The target is the bacterial ribosomal RNA large subunit methyltransferase H.

Target sequence: MKLKLLAVGKIKREAFQNLADEYERRIRHFHPLEVVEIPDEKVNDRADIPKILEKEALRVEKQLKRDAYLIVLDEKGEQWSSVDLAWELGRLFQEPVSEIAFLIGGAFGIADSLKQQAKVRLSLSKLTLPHQLARVLTLEQLYRALTILKNVPYHHE

Starting binder sequence: GDEDEDEEEDEELAEDVELLLELLMTMLEFFMENNPGGNAPIAAALQALRKKVKKLKAMLAAGGDAGEIYYWAPSLLERMLSLLSSQ

Here is the predicted structure of the unmutated complex.
Amino acid sequence: MKLKLLAVGKIKREAFQNLADEYERRIRHFHPLEVVEIPDEKVNDRADIPKILEKEALRVEKQLKRDAYLIVLDEKGEQWSSVDLAWELGRLFQEPVSEIAFLIGGAFGIADSLKQQAKVRLSLSKLTLPHQLARVLTLEQLYRALTILKNVPYHHE
Amino acid sequence: GDEDEDEEEDEELAEDVELLLELLMTMLEFFMENNPGGNAPIAAALQALRKKVKKLKAMLAAGGDAGEIYYWAPSLLERMLSLLSSQ
Repeated sequence: MKLKLLAVGKIKREAFQNLADEYERRIRHFHPLEVVEIPDEKVNDRADIPKILEKEALRVEKQLKRDAYLIVLDEKGEQWSSVDLAWELGRLFQEPVSEIAFLIGGAFGIADSLKQQAKVRLSLSKLTLPHQLARVLTLEQLYRALTILKNVPYHHE
Repeated sequence: GDEDEDEEEDEELAEDVELLLELLMTMLEFFMENNPGGNAPIAAALQALRKKVKKLKAMLAAGGDAGEIYYWAPSLLERMLSLLSSQ
């Protein structure tokens, strides 16, 4: 079982990239994690947004396994506590799925086809967050959930 | 023994809290740089939150209770996000 973070676009601010790298390193101490940056598309004409979202979706789909448990970040999604996220990860680690995949969309969101595939639409905030912030916050929340999951039983072996 | 394990857990928690406070500082600096200058109430509120995070960082560096600081950090994040949503 692997955790996967799929993010459409790049982190532009070095300070956010450094934080993302550090949380990734800390997560990997507890669990395998793959982070995949999906190339985004430039928008020259707003009328092209639906085609851009579908192109981005095709790139995302190439990085997903068929049995992936897909969680998309969506400001209109469910808001979970850190304990809720930890509990759900613990449940999923015992199931016969090959990966748990978190998806952060690009500047114009996520194609409806991907939202329809998602097992969960998860909200970090009711705000639409800037991409690089959503990415760092997702990594912090994953790390926090893993520390909760691994420390709740207080195993000392 | 048990005292050694407690010290290692306290050090790990302090490192985790330090990273979280750095995240909060980076977020605050980002939003302060991107505040469109003419929104003085938002700028003042961001500056107040920055002072609070700086105080927590100083308390942690001085050997303050990392568990207590960890308890407060999620609420600071929520306050920051709520402040930005009030625009």

Every structure and binding effect described here is computed, and none is measured.

Applied to this binder, F31H is predicted to be detrimental to binding. F31, on the binder's first helix, rests against the target's L133, whereas histidine makes no lasting contact with the target. Histidine keeps a ring but is smaller and more polar, and that polarity is probably a poor match for a position facing a leucine. F31 stays.

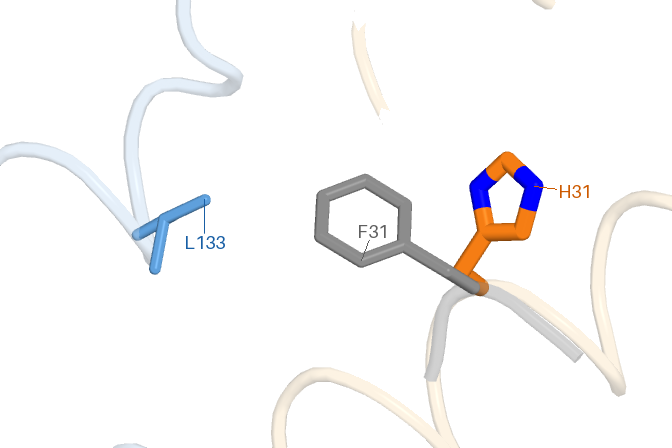
F31H beside the target's L133, with the old side chain in gray, the new one in orange and target residues in blue. Throughout, dashed lines are the polar contacts of just the one model drawn; the text follows the consensus of the predictions, so the two can differ.

P74L is expected to improve binding. The position lies in the binder's third helix, and proline and leucine alike only graze the target's R144. The binder's Y70 even loses its hydrogen bond and packing with R144, so the contacts do not explain the gain. Proline cannot donate a backbone hydrogen bond, and leucine may simply make a steadier helix. P74L is carried forward, and this variant becomes the best design so far.

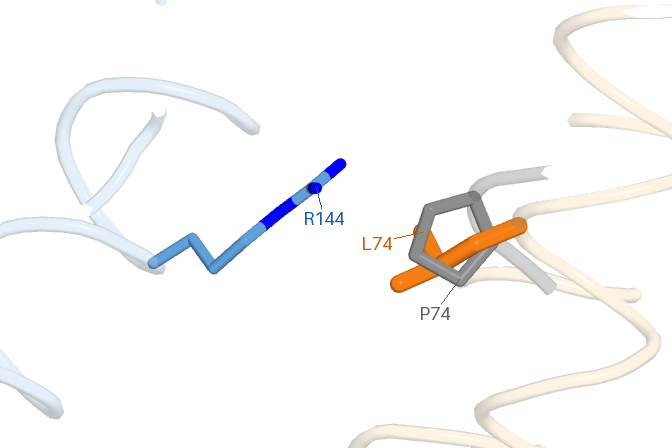
P74L with the target's R144.

Carrying E8A/Y70W, the binder is predicted to bind far worse than the best design so far. Position 8, in the acidic start of the first helix, has no stable contact with the target as either glutamate or alanine. On the third helix, tryptophan gives up the light touch that Y70 still has on the target's R144. So small a change in contacts hardly accounts for the loss, and this variant alone cannot divide it between the swaps. Neither is kept.

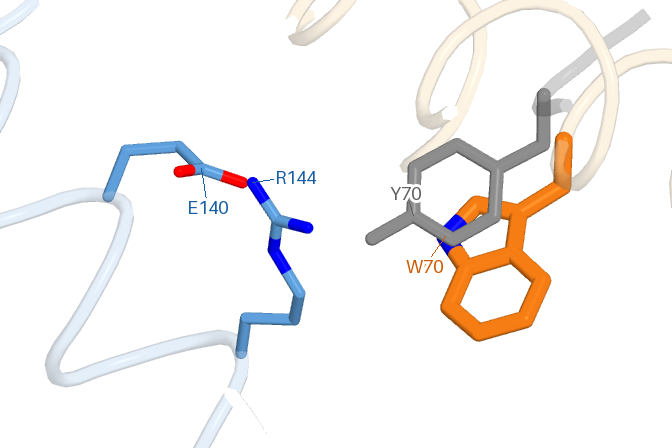
Y70W with the target's E140 and R144.

Versus the best design so far, the E12F variant is modelled as the weaker binder. E12, on the binder's first helix, has no settled partner on the target, while the new phenylalanine lies against the target's F30. Pairing aromatic rings looks attractive, but the added contact does not bring a better outcome. It may be too peripheral to repay replacing a well-solvated charge with a hydrophobic ring. E12 stays.

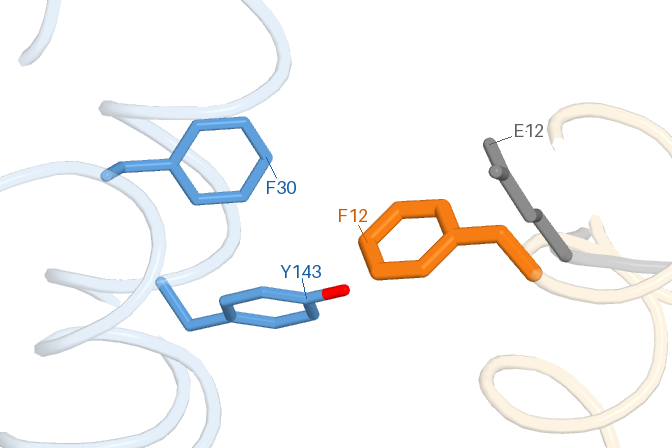
E12F with the target's F30 and Y143.

N35Y is predicted to be neutral for binding the target. The position is in a binder loop after the first helix, and neither asparagine nor tyrosine engages the target consistently. A larger side chain presumably has little to offer where it finds no partner, and the swap is not adopted.

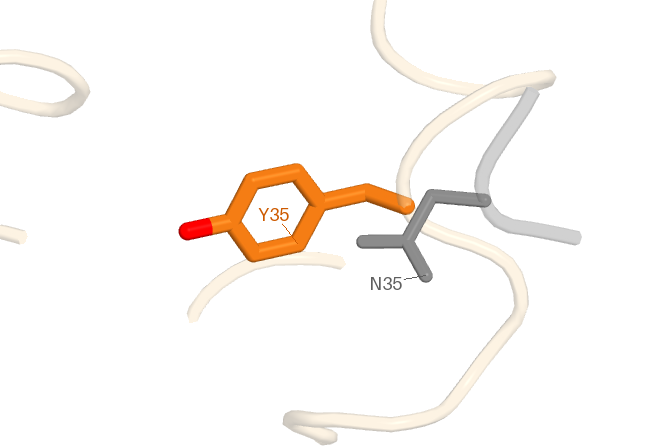
N35Y, with no target residue near enough to be drawn.

E15D/L23A is expected to weaken binding greatly. Both positions are on the binder's first helix. At 15, either acid merely brushes the target's R26. L23, however, fits against the target's L19, V136 and E140, and alanine reaches only L19. The binder's M27 picks up the target's V136 and L137, while the binder's E22 loses the target's L19. A poorly filled hydrophobic space at 23 is the likeliest explanation, although the swaps are not separated. Both are dropped.

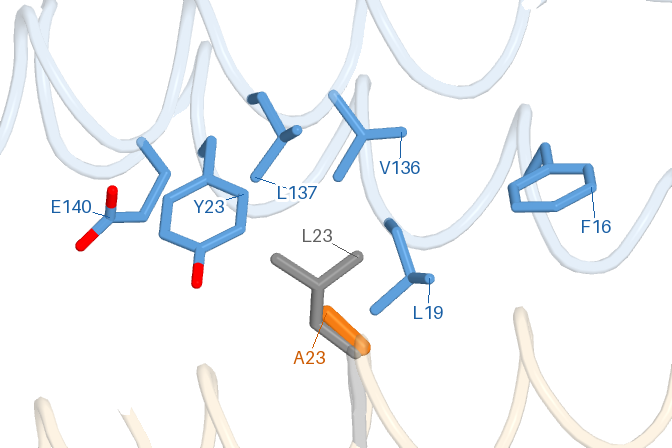
L23A with the target's F16, L19, Y23, V136, L137 and E140.

With Y70W alone, the binder is predicted to bind worse than the best design so far. Again the faint contact with the target's R144 disappears and nothing replaces it. Tryptophan is bulkier and lacks tyrosine's hydroxyl, so it may fit this polar edge less well. The loss is smaller than with E8A/Y70W, which suggests that E8A adds a cost in that pair, though no target contact shows why. Y70 stays.

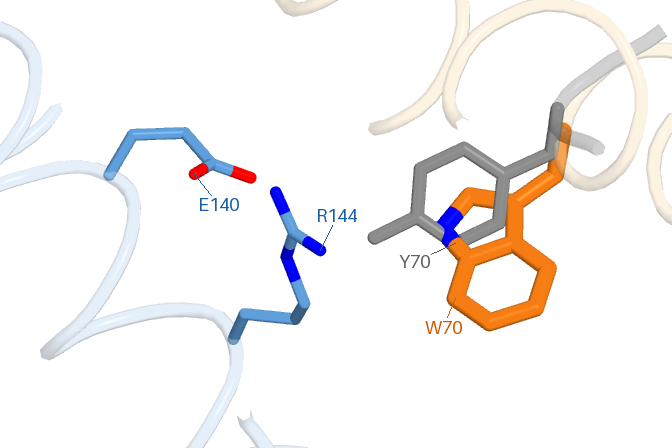
Y70W as a single swap, with the target's E140 and R144.

Against the best design so far, the F30V/L84W variant is predicted to be much the weaker binder. The binder's F30, late in the first helix, spans the target's R13, F16 and P130, while valine retains only F16. The binder's T26 also loses the target's A15. On the third helix, tryptophan at 84 exchanges a glancing contact with the target's L127 for equally slight ones with T128 and L129. Losing the broad ring at 30 probably matters most, but the tryptophan could contribute. Neither swap is kept.

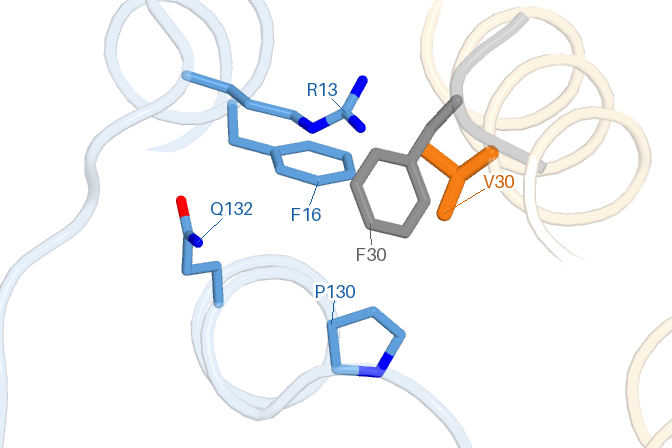
F30V with the target's R13, F16, P130 and Q132.

In this binder, E15R/L23I is predicted to be highly detrimental to binding. The variant cannot be placed reliably on the target, so there are no new contacts to read. Arginine at 15 would bring a positive charge near the target's R26, which the glutamate lightly touches. Isoleucine at 23 branches next to the backbone and might not reproduce leucine's fit against the target's L19, V136 and E140. Either could be responsible, and both are dropped.

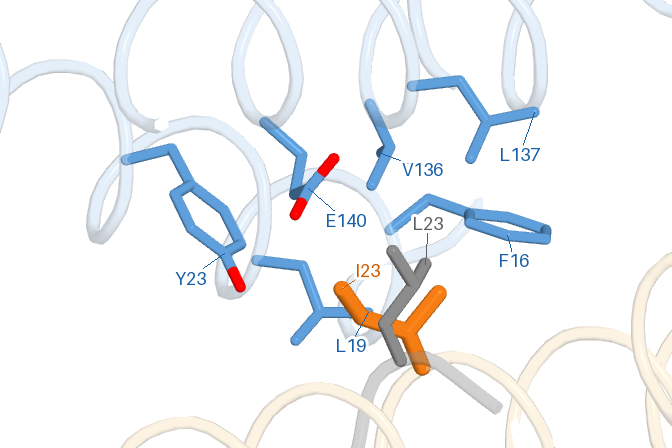
L23I with the target's F16, L19, Y23, V136, L137 and E140.

L20Y/F31I is expected to leave binding about as it is. On the first helix, L20 only skims the target's Y23 and E140, and tyrosine settles more firmly against E140. Isoleucine at 31 loses the target's L133, while the binder's M27 gains the target's L137 and its Y70 recovers the hydrogen bond to R144. Gains and losses may cancel. Since histidine at 31 also loses L133 and fares worse, staying nonpolar there may matter more than the contact itself, though L20Y clouds the comparison. The pair is not adopted.

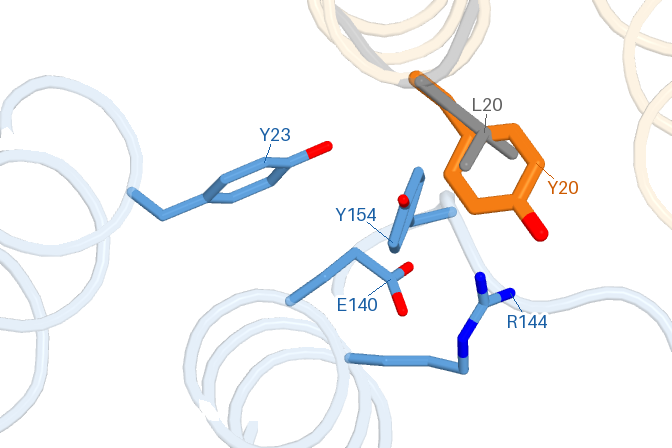
L20Y with the target's Y23, E140, R144 and Y154.

Carrying T26I, the binder is modelled as binding worse than the best design so far. Threonine and isoleucine at this first-helix position both sit against the target's A15, F16 and L19, so the contacts leave the loss unexplained. A more hydrophobic residue might seem suited to these partners, but the space may be too snug for the larger side chain. T26 stays.

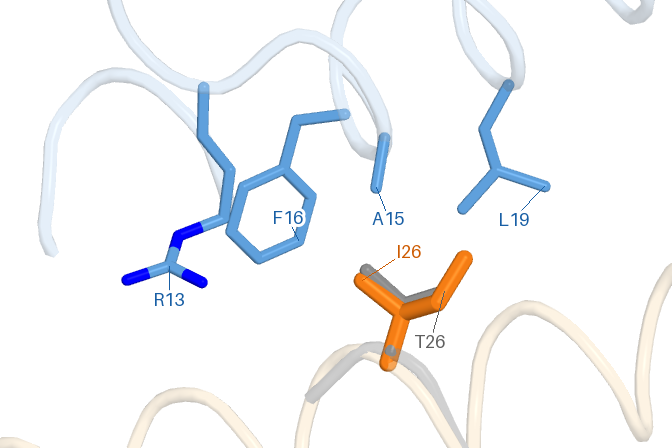
T26I with the target's R13, A15, F16 and L19.

Versus the best design so far, the L77I variant is predicted to be an about equally good binder. L77, on the third helix, just reaches the target's L137, and isoleucine makes no regular contact. Elsewhere, the binder's E9 meets the target's P153, and its Y70 hydrogen bonds to the target's R144 and to the backbone of H156. These peripheral additions bring no clear benefit, and L77 stays.

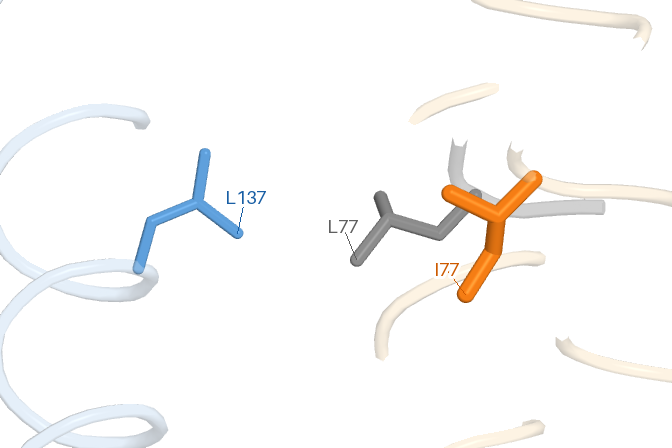
L77I with the target's L137.

Applied to this binder, D16F/T26I is predicted to be strongly detrimental to binding. D16, on the first helix, forms a salt bridge with the target's R26, and both hydrogen bonds to and leans on the target's Y143. Phenylalanine can make neither polar bond, and instead lies against the target's E22, Y23, R26 and Y154 as the binder shifts position. Isoleucine at 26 now holds only the target's F16. The binder's L19 loses the target's Y23 and R26, and the binder's E22 loses the target's L19. New contacts from the binder's Y71 and L74 to the target's C-terminal tail evidently do not compensate. The loss exceeds that of T26I alone, suggesting that a bulky nonpolar ring at 16 adds to it. Both swaps are dropped.

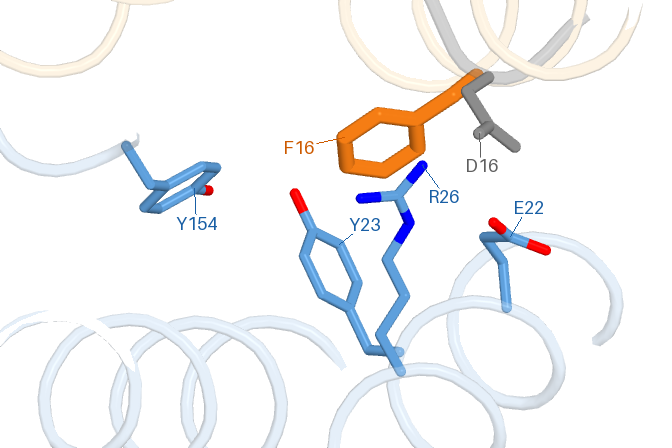
D16F with the target's E22, Y23, R26 and Y154, with the old binder laid onto the new pose.

E15M/L20A is expected to weaken binding substantially. Methionine at 15 grazes the target's R26 as glutamate does, but without the complementary charge. Alanine at 20 has only marginal contacts with the target's Y23 and Y154, and no longer reaches E140. The binder's E9 gains the target's P153 and its Y70 bonds to R144, as in the L77I variant. Lost charge attraction, lost bulk at 20 or both could underlie the result, though the contact changes themselves are modest. Neither swap is kept.

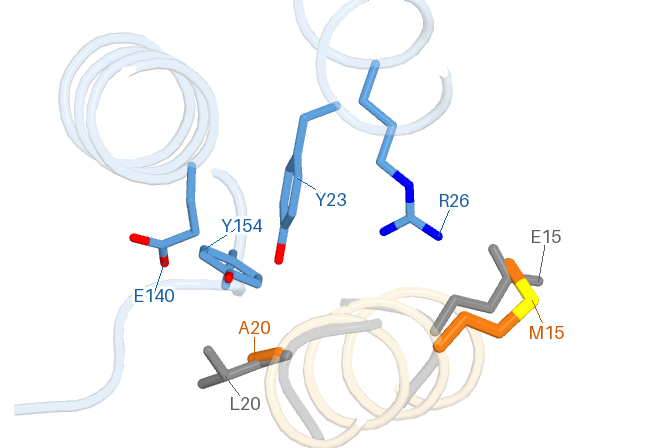
L20A and E15M with the target's Y23, R26, E140 and Y154.

With E33Y, the binder is predicted to bind far worse than the best design so far. E33, near the end of the first helix, forms a salt bridge with the target's R13, and tyrosine scarcely meets that arginine. Because this is a single swap, the cost belongs to this position. The charge pair probably secures this end of the helix in a way a neutral ring cannot. E33 stays.

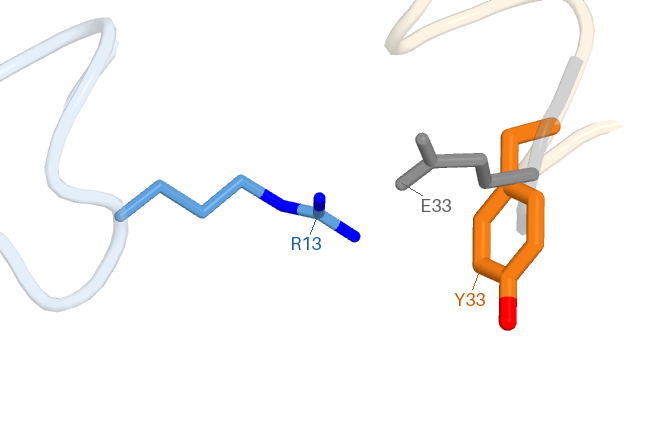
E33Y with the target's R13.

Compared with the best design so far, the E9A/D16S variant is predicted to be the stronger binder. Neither glutamate nor alanine at 9 holds a steady contact with the target. Serine at 16 replaces the salt bridge to the target's R26 with a hydrogen bond, preserves the hydrogen bond and packing with Y143, and adds packing with Y154. Taken with D16F, this suggests that the site suits a small polar side chain and does not require a charge. E9A could also help, by favoring helix and easing repulsion in a very acidic stretch, so neither swap gets sole credit. Both are carried forward in the new best design so far.

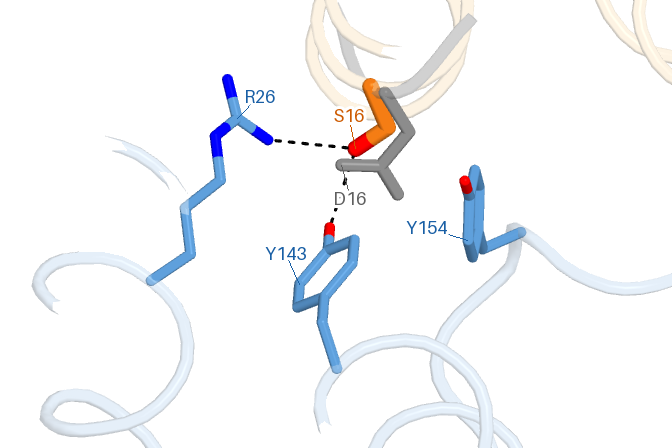
D16S with the target's R26, Y143 and Y154.

L19R/F30Q is predicted to be severely detrimental to binding the target. No dependable bound arrangement emerges for this variant. Before the swaps, the binder's L19 nestles among the target's L19, E22, Y23 and R26, and the binder's F30 covers the target's R13, F16 and P130. Making both positions polar probably undermines the hydrophobic face of the first helix, and arginine may also be repelled by the target's R26. Their separate costs are unknown, and both are dropped.

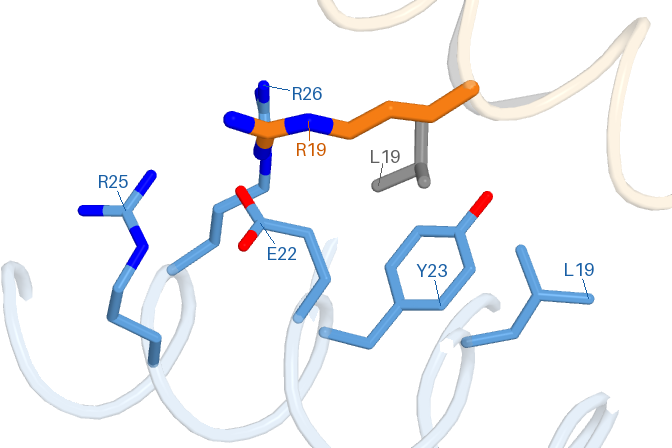
L19R with the target's L19, E22, Y23, R25 and R26, with the variant laid onto the earlier design's pose.

The best design overall carries E9A/D16S/P74L. It is predicted to bind far better than the starting binder, and its interface is modelled with confidence.

Final binder sequence: GDEDEDEEADEELAESVELLLELLMTMLEFFMENNPGGNAPIAAALQALRKKVKKLKAMLAAGGDAGEIYYWALSLLERMLSLLSSQ

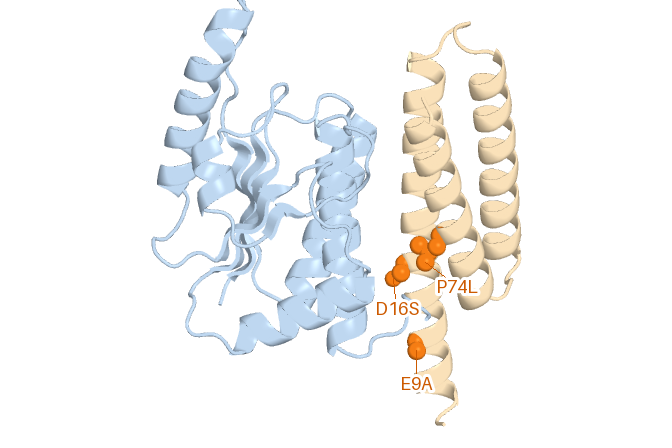
The whole final complex, with the target in pale blue, the binder in pale orange and the side chains that differ from the start as orange spheres.

On this target, the predictions favor a binder whose first helix lays a closely fitted hydrophobic face over the target's F16, L19, Y23, L133 and V136. That means keeping leucine at binder positions 19 and 23 and a broad ring at 30, although all three are changed only in paired swaps. Threonine is preferred to isoleucine at 26. The binder's M27 and F31 cover the target's L133, and 31 seems best left nonpolar. Position 20, facing the target's E140, appears to accept leucine or tyrosine.

Polar contacts flank this face. The predictions favor glutamate at binder position 33, paired with the target's R13, and a small hydrogen-bonding residue at 16, serving the target's R26 and Y143. The binder's E15 is worth retaining, since every variant that changes it fares much worse, though always with a second swap. On the third helix, leucine is favored over proline at 74, and tyrosine over tryptophan at 70. In the final design, the binder's Y70 lies against the target's Y154 and H155 and hydrogen bonds to H155, its L13 also meets Y154, and its L84 rests on the target's L127.

The predictions argue against shrinking the central hydrophobic side chains or making them polar, removing the charge at 33, and introducing large rings at binder positions 12 or 16. Extra contacts at the rim do not by themselves signal better predicted binding.